# Editing a nanobody against a Bacillus Activator of Hsp90 ATPase 1 family protein

Target sequence: MIAEIRKLTDGYIVKFERQFPYTAEEVWSVLTENSSFINIDILECQLNSVLEFTWDKDRVRFEIHNEENGTLLLLKEYIHELTDHTPRDVAGWHICLNLFSFVLEGEEKEFSKDEWQQWFEIYKDKIHEVRG

Starting nanobody, numbered sequentially rather than by an antibody scheme: QVQLQESGGGLVQAGGSLRLSCAASGYIRRYLAMGWYRQAPGKEREFVAAIFFIGFKLYADSVKGRFTISRDNAKNTVYLQMNSLKPEDTAVYYCAAWSSIDSDDDYWGQGTQVTVSS

Co-folded model of the target and the binder:
């Protein structure tokens, strides 16, 4: 559930994995029909399979893989340079991925300042470990 | 630079409705949620509603069933439809765009006054 973060030759990759009991079409609907795409360019779009777009100076790639009892969703963020905002951005993606089920099921969730702060601190520490 | 501009505030009688708008202009870097906070005189700023990148909507308990958040991506605008207004809803309403709901490093508007008379 927690992201894998690795240093690359020219930046960093943050990789999330989520297994869902939903179809590829249902996951795709959350990504494409419910999402905001203000100030981004679509770099690749393969129906029910791949969505990649710009994210400021970085890029985000979603990959949807069919599995026996649902789907595997991969989120890959390719980061050019780590900044003070990076842990907040990564924690934000973590929370958004946790909310996929709530969107699809139409479920309610209570606001939790503690949950958001917890993931921010976790990713701040992970980013610090990778820096260098 | 990003600018968030609120509009639609004003004076309304209890039981009435208002629709707030928050138009974003400029380059919004890395936001995963947009939404509304409010601050009444002598009180701390409190969360009202948010809409996430993936369309999930979140409401404070005090406004559930009365307020609806929505967005129009083509206009870079987020809306707050406020129905069945109560005097307790009187506050300055602030639009925000942020990577986390409780972050000081996010983008904030100037605020719009909502006054609900009894």
């Amino acid at each position: 559930m927690i992201a894998e973060i690795r240093k690359l030759t020219d930046g960093y990759i943050v990789k999330f994995e989520r297994q869902f009991p939903y179809t590829a079409e249902e996951v795709w609907s959350v990504l494409t029909e419910n999402s905001s795409f203000i100030n981004i360019d679509i770099l690749e779009c393969q129906l029910n399979s791949v969505l990649e777009f710009t994210w400021d100076k970085d890029r985000v790639r979603f990959e949807i893989h069919n599995e026996e009892n649902g789907t595997l969703l991969l989120l890959k963020e390719y980061i050019h340079e780590l900044t003070d905002h990076t842990p907040r951005d990564v924690a934000g993606w973590h929370i958004c991925l946790n909310l996929f089920s709530f969107v699809l099921e139409g479920e309610e969730k209570e606001f939790s300042k503690d949950e958001w702060q917890q993931w921010f601190e976790i990713y701040k520490d992970k980013i610090h470990e990778v820096r260098g | 630079q990003v600018q968030l501009q609120e509009s639609g505030g004003g004076l309304v009688q209890a039981g009435g409705s208002l629709r707030l708008s928050c138009a974003a202009s400029g380059y919004i870097r890395r936001y995963l949620a947009m939404g509304w906070y409010r601050q009444a005189p002598g009180k701390e700023r409190e969360f009202v509603a948010a809409i996430f990148f993936i369309g999930f909507k979140l409401y404070a308990d005090s406004v559930k069933g009365r307020f609806t958040i929505s967005r129009d991506n083509a206009k870079n605008t987020v809306y707050l439809q406020m129905n069945s207004l109560k005097p307790e809803d009187t506050a300055v309403y602030y639009c925000a765009a942020w990577s986390s709901i409780d972050s000081d490093d996010d983008y904030w508007g100037q605020g719009t006054q909502v006054t609900v008379s009894s």

All structures and effects of edits described here are computational predictions rather than measurements.

## R29S/Y31T/F53I

With R29S/Y31T/F53I, predicted binding is stronger than for the starting design. In the binder's CDR1, Ser29 trades a salt bridge to target Asp56 for a hydrogen bond, and Thr31 gives up the tyrosine's contacts with target Ser36 and Ile38. In CDR2, Ile53 keeps target Trp93 and adds Phe37, Ile40 and Trp55. The binder shifts, and its Ile54 reaches target Leu31 and Phe62. Smaller side chains may let CDR2 settle into this hydrophobic patch. All three edits are carried forward.

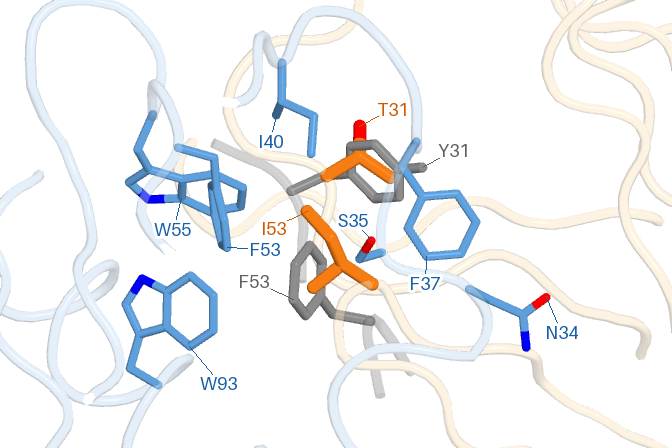
F53I and Y31T, old side chains gray and new ones orange, with target Phe37, Trp55 and Trp93 in blue. Dashes in these pictures mark polar contacts in a single prediction; the description keeps to bonds found in a majority of the models.

## R30I/L58A/S99D/I101D

The candidate R30I/L58A/S99D/I101D is expected to hurt binding greatly and is discarded. It has no reliable predicted pose, so only the old contacts offer clues. The binder's Arg30 formed salt bridges with target Asp56, Asp58, Glu77 and Asp89, which isoleucine cannot do. Its Leu58 lay against target Leu99 and Glu108, and its Ile101 against His85. Removing a positive charge while adding two negative ones in CDR3 plausibly suits this acidic site poorly.

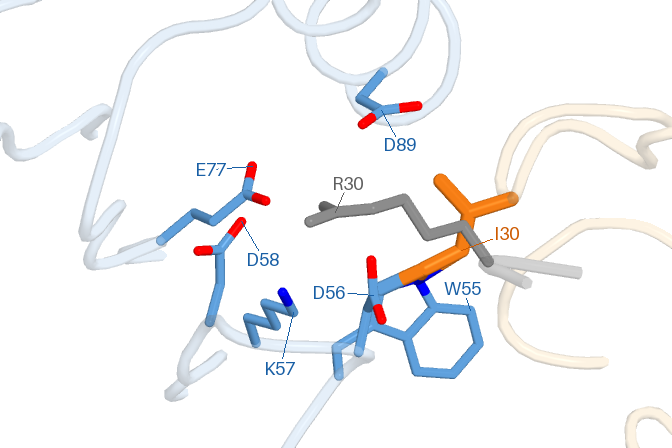
R30I with target Asp56, Asp58, Glu77 and Asp89.

## F52Y/I54L/S99R/D102Y

F52Y/I54L/S99R/D102Y makes predicted binding much stronger. In CDR3, Asp102 had no lasting contact, whereas Tyr102 lies against target Phe111, Lys113 and Trp116. In CDR2, Tyr52 keeps target Leu99 and adds Phe111, while Leu54 exchanges target Leu31 for Leu97. The binder's Arg99 only grazes target His85. Broader hydrophobic coverage may explain the gain, although the pose shifts and no edit can be credited alone. This candidate becomes the best design so far.

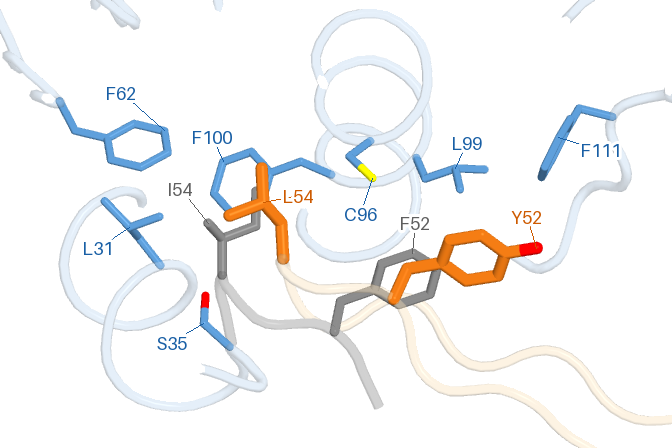
I54L and F52Y with target Phe62, Cys96, Leu99, Phe100 and Phe111.

## L32Y/S100G/I101F

Predicted binding is much weaker with L32Y/S100G/I101F, and the edits are dropped. The binder's Leu32 sat among target Trp55, Gly92, Trp93 and Cys96. Tyr32 loses Cys96 but hydrogen-bonds to Asp89. In CDR3, Phe101 keeps the isoleucine's partners and adds target Cys96, while Gly100 loses target Arg88. The new contacts do not account for the decline, though two larger rings near target Gly92 may fit less comfortably.

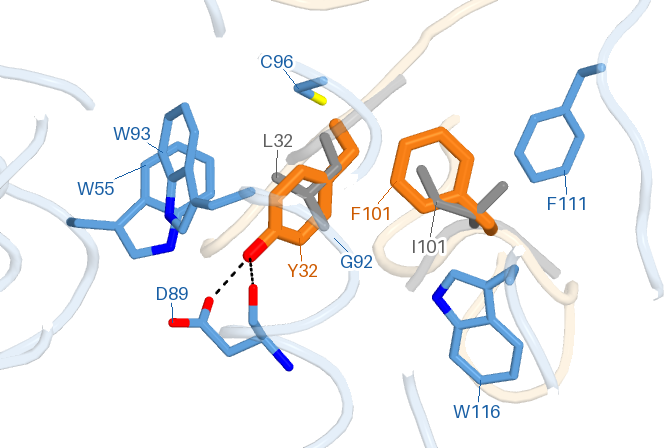
L32Y and I101F with target Trp55, Asp89, Gly92, Cys96 and Phe111.

## L32W/F56S/I101F/Y102G

Combining L32W/F56S/I101F/Y102G is expected to hurt badly, so the best design so far stands. The binder's Trp32 hydrogen-bonds to target Asp89, and its Phe101 trades target Ile95 for Cys96, but its Arg30 loses salt bridges to Asp58 and Glu77. Ser56 in CDR2 gives up target Phe102 and Val103, and Gly102 leaves target Phe111, Lys113 and Trp116. Stripping two aromatic side chains from these surfaces probably costs more than the added bulk elsewhere returns.

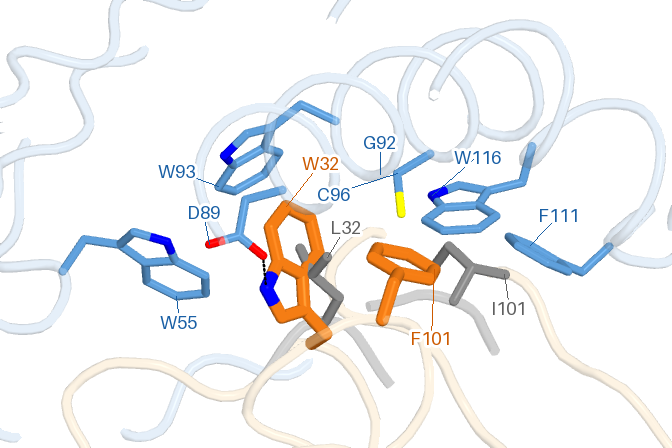
L32W and I101F with target Trp55, Asp89, Trp93, Cys96 and Trp116.

## Y52T/L54F/R99S/Y102R

Y52T/L54F/R99S/Y102R weakens predicted binding and is not kept. The binder's Phe54 retains the leucine's partners and adds target Leu31, while position 99 stays marginal. However, Thr52 no longer reaches target Phe111 and scarcely meets Leu99. Arg102 exchanges the tyrosine's packing for a backbone hydrogen bond to target His85. Losing both tyrosines around target Phe111 is a plausible cause.

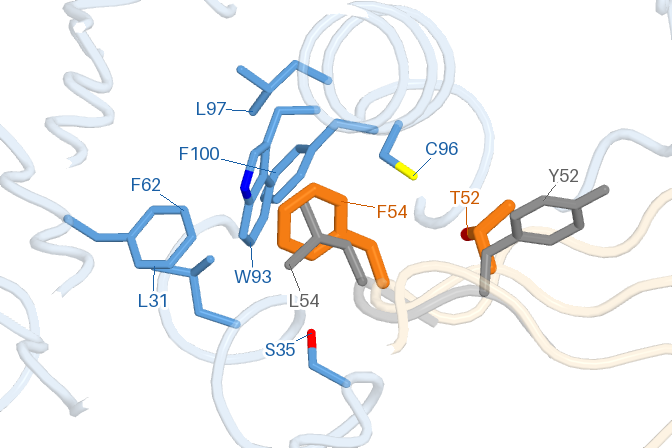
L54F and Y52T with target Leu31, Phe62, Trp93 and Phe100.

## Y52W/L54F/G55I/L58V

For Y52W/L54F/G55I/L58V, all in CDR2, predicted binding is far weaker, and the candidate is set aside. The binder's Trp52 adds target Ile95, and Ile55 rests on target Asn34 and Ser35, which glycine only brushed. Val58 remains peripheral. The binder's Phe54 moves off target Cys96, Leu97 and Phe100 toward Leu31, Phe37 and Phe53, and its Ile53 loses a backbone hydrogen bond to Ser35. Three enlarged side chains, one replacing a flexible glycine, may distort the loop.

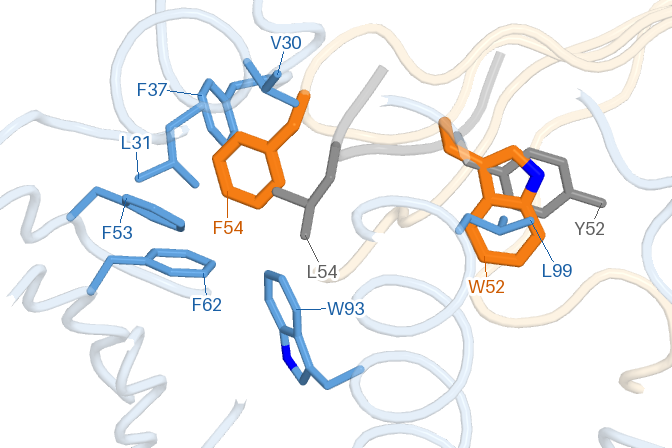
L54F and Y52W with target Leu31, Phe37, Phe62, Trp93 and Leu99.

## L32I/I101Q/D105S

A large loss in predicted binding follows L32I/I101Q/D105S, which is rejected. The binder's Ile32 keeps target Trp55 and Cys96 but loses Gly92 and Trp93, suggesting that leucine's shape matters as well as its hydrophobicity. Ile101 covered target Gly92, Ile95, Phe111 and Trp116, whereas polar Gln101 merely skims Phe111. The binder's position 105 had little contact to lose, so the thinner hydrophobic packing is the likelier explanation.

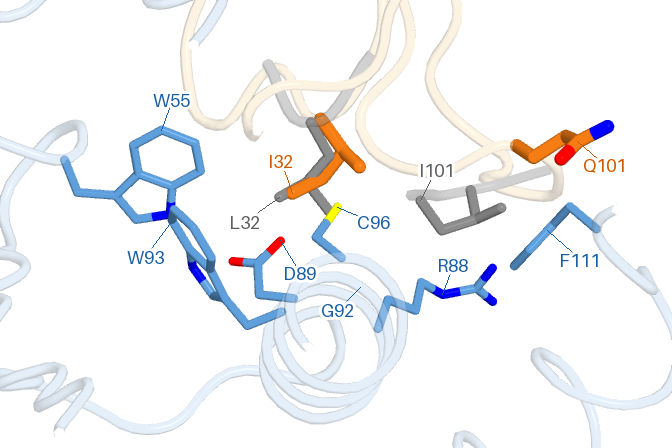
L32I and I101Q with target Trp55, Gly92, Trp93, Cys96 and Phe111.

## I28T/I51P/I53L

The edits I28T/I51P/I53L are expected to hurt and are left behind. The binder's Thr28 keeps a backbone hydrogen bond to target Asn39, and Pro51 still meets target Ser36. Leu53 retains its hydrophobic partners and adds target Gly92, but loses the backbone hydrogen bonds to Ser35 and Ser36. As the pose shifts, the binder's Arg30 also loses target Trp55 and Asp58. Small changes in shape seem able to disturb polar contacts in both loops.

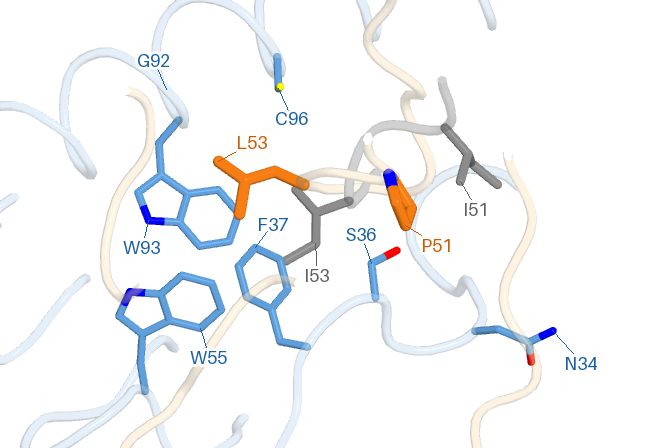
I53L and I51P with target Ser36, Phe37, Trp55 and Trp93.

## S29D/I51V/I101W

With S29D/I51V/I101W, predicted binding falls sharply, and the best design so far is unchanged. The binder's Asp29 puts a negative charge beside target Asp56, where serine was neutral, and the shorter Val51 largely withdraws from target Ser36. Trp101 adds target Cys96 and Leu99, but the binder's Leu32 loses Trp93. Charge repulsion and a poorly accommodated tryptophan could both contribute.

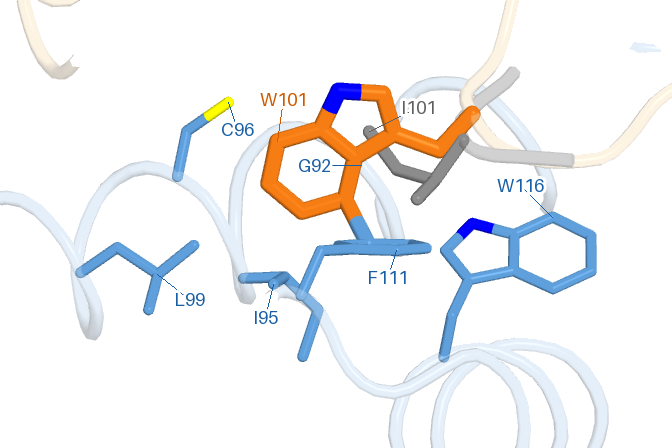
I101W with target Gly92, Ile95, Cys96, Leu99, Phe111 and Trp116.

## R30G/F56L/I101Y/D105T

R30G/F56L/I101Y/D105T is expected to hurt substantially and is not adopted. Glycine at binder position 30 removes all the arginine's salt bridges to the target's acidic cluster. Leu56 loses target Phe102, and Tyr101 hydrogen-bonds to the backbone of target Phe111 while abandoning Gly92 and Ile95. Thr105 has no stable partner. The lost charge pairing probably matters, but the packing losses prevent a clean attribution.

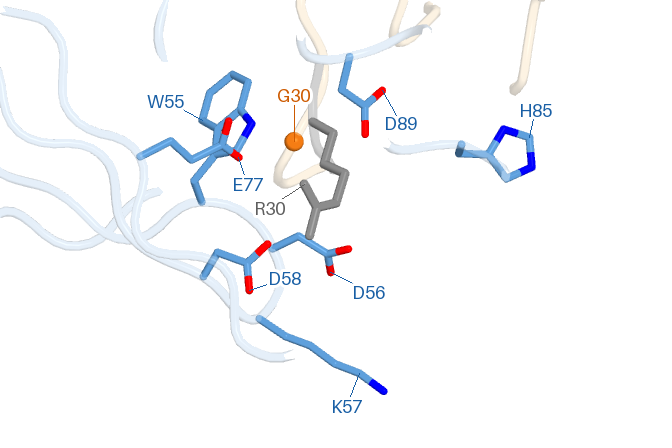
R30G with target Trp55, Asp56, Asp58, Glu77 and Asp89.

## Y27R/R30S/D105E

Predicted binding is much weaker for Y27R/R30S/D105E, so these edits are discarded. The binder's Arg27 grazes target Asn39, as tyrosine did. Ser30 still meets target Trp55 and hydrogen-bonds with Asp56, but cannot form salt bridges. The binder's Glu105 gains a hydrogen bond to target His85, and its Arg99 now pairs with Asp89. These gains do not compensate, which suggests that the long, positive side chain is needed specifically at position 30.

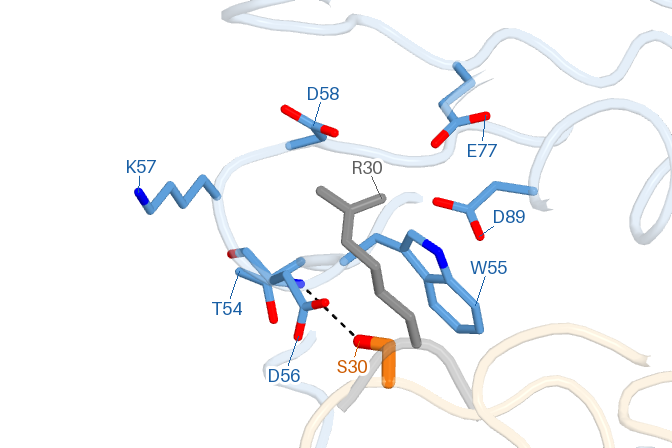
R30S with target Trp55, Asp56, Asp58, Glu77 and Asp89.

## F56I/R99E/S100G

The candidate F56I/R99E/S100G binds far more weakly in prediction and is dropped. The binder's Ile56 keeps target Leu99 and Val103 but exchanges Phe102 for Cys96, while its Tyr52 loses Leu99. Glu99 hydrogen-bonds to target His85, and Gly100 loses target Arg88. Serine, leucine and isoleucine at binder position 56 all miss target Phe102, so phenylalanine's broad ring may be needed to reach it.

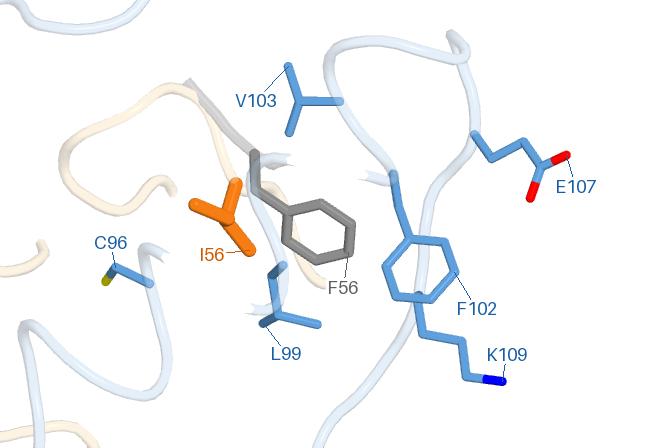
F56I with target Cys96, Leu99, Phe102 and Val103.

## I53F/I101S/Y102E

I53F/I101S/Y102E is expected to hurt severely and is rejected. The pose shifts, and the binder's restored Phe53 gains target Ile40 and Phe53 but loses Cys96 and the backbone hydrogen bonds to Ser35 and Ser36. Ser101 and Glu102 both leave target Phe111 and Trp116, and the glutamate ends up near the like charge of target Asp56. Polar side chains appear unable to hold CDR3 on this aromatic surface.

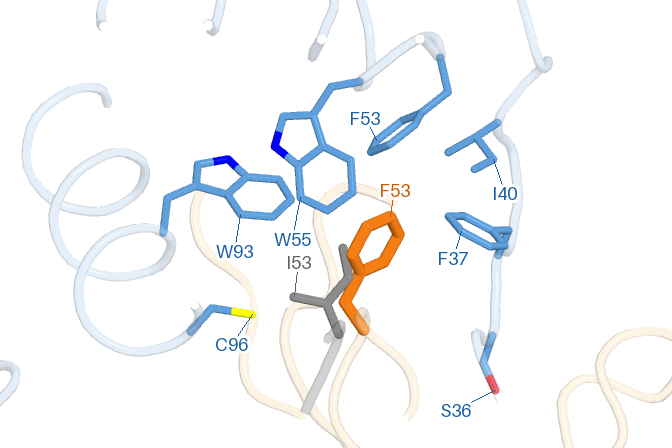
I53F with target Ser36, Phe37, Ile40, Phe53, Trp55 and Trp93.

## S29R/I51V/L54P

Predicted binding is weaker with S29R/I51V/L54P, and the edits are not retained. The binder's Arg29 keeps target Asp56 and adds a hydrogen bond to the backbone of Asn39, but its Arg30 loses the Asp56 salt bridge. Val51 again pulls back from target Ser36. Pro54 meets only target Leu99 and Phe100, leaving Phe62, Trp93, Cys96 and Leu97. Proline is probably too short to fill this hydrophobic site.

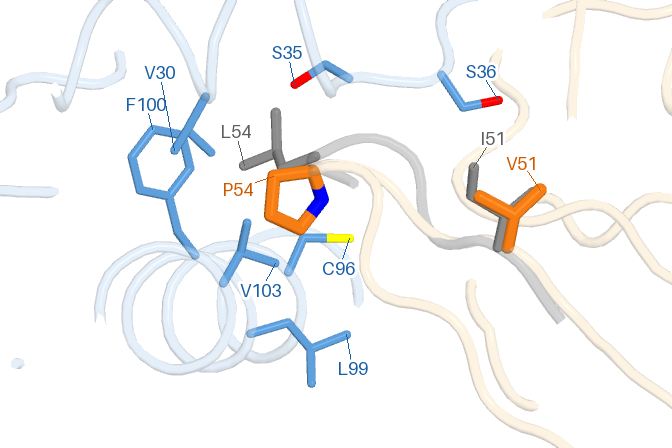
L54P and I51V with target Ser36, Cys96, Leu99 and Phe100.

## What this target wants from a binder

The best design overall carries R29S/Y31T/F52Y/F53I/I54L/S99R/D102Y. Its modelled interface is confident, and its predicted binding is much stronger than at the start.

Final sequence: QVQLQESGGGLVQAGGSLRLSCAASGYISRTLAMGWYRQAPGKEREFVAAIYILGFKLYADSVKGRFTISRDNAKNTVYLQMNSLKPEDTAVYYCAAWRSIYSDDDYWGQGTQVTVSS

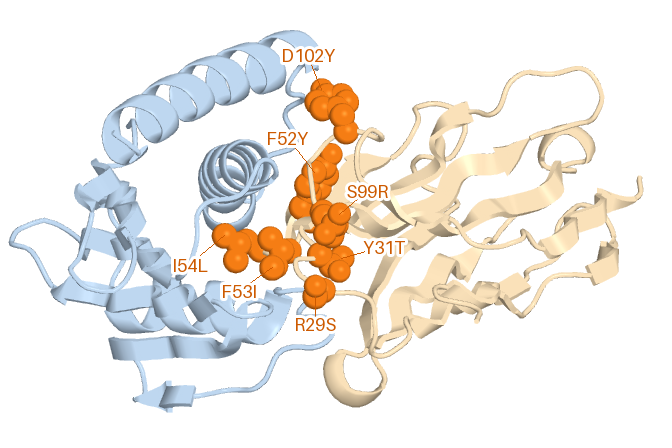
The final complex, with the target pale blue, the binder pale orange and side chains that differ from the start as orange spheres.

Edits always came in groups, so preferences at single positions are inferences. The predictions favor arginine at binder position 30, facing target Asp56, Asp58, Glu77 and Asp89. They favor medium-sized aliphatic side chains in the hydrophobic center: the binder's Leu32 and Ile53 against target Trp55, Trp93 and Cys96, its Leu54 against Phe62, Leu97 and Phe100, and its Ile101 against Gly92, Ile95, Phe111 and Trp116.

Around that center they favor aromatic rings, with the binder's Tyr52 on target Leu99 and Phe111, Phe56 on Phe102 and Val103, and Tyr102 on Phe111, Lys113 and Trp116. Hydrogen bonds from the Ile53 backbone and the framework's Arg71, Asn73 and Asn76 to target residues between Glu33 and Asn39 complete the interface.

The predictions argue against removing Arg30, placing acidic side chains near target Asp56, shrinking the aromatic residues, or putting bulky rings or polar groups at binder positions 32 and 101. Extra contacts often accompany weaker predicted binding, so fit appears to matter more than size.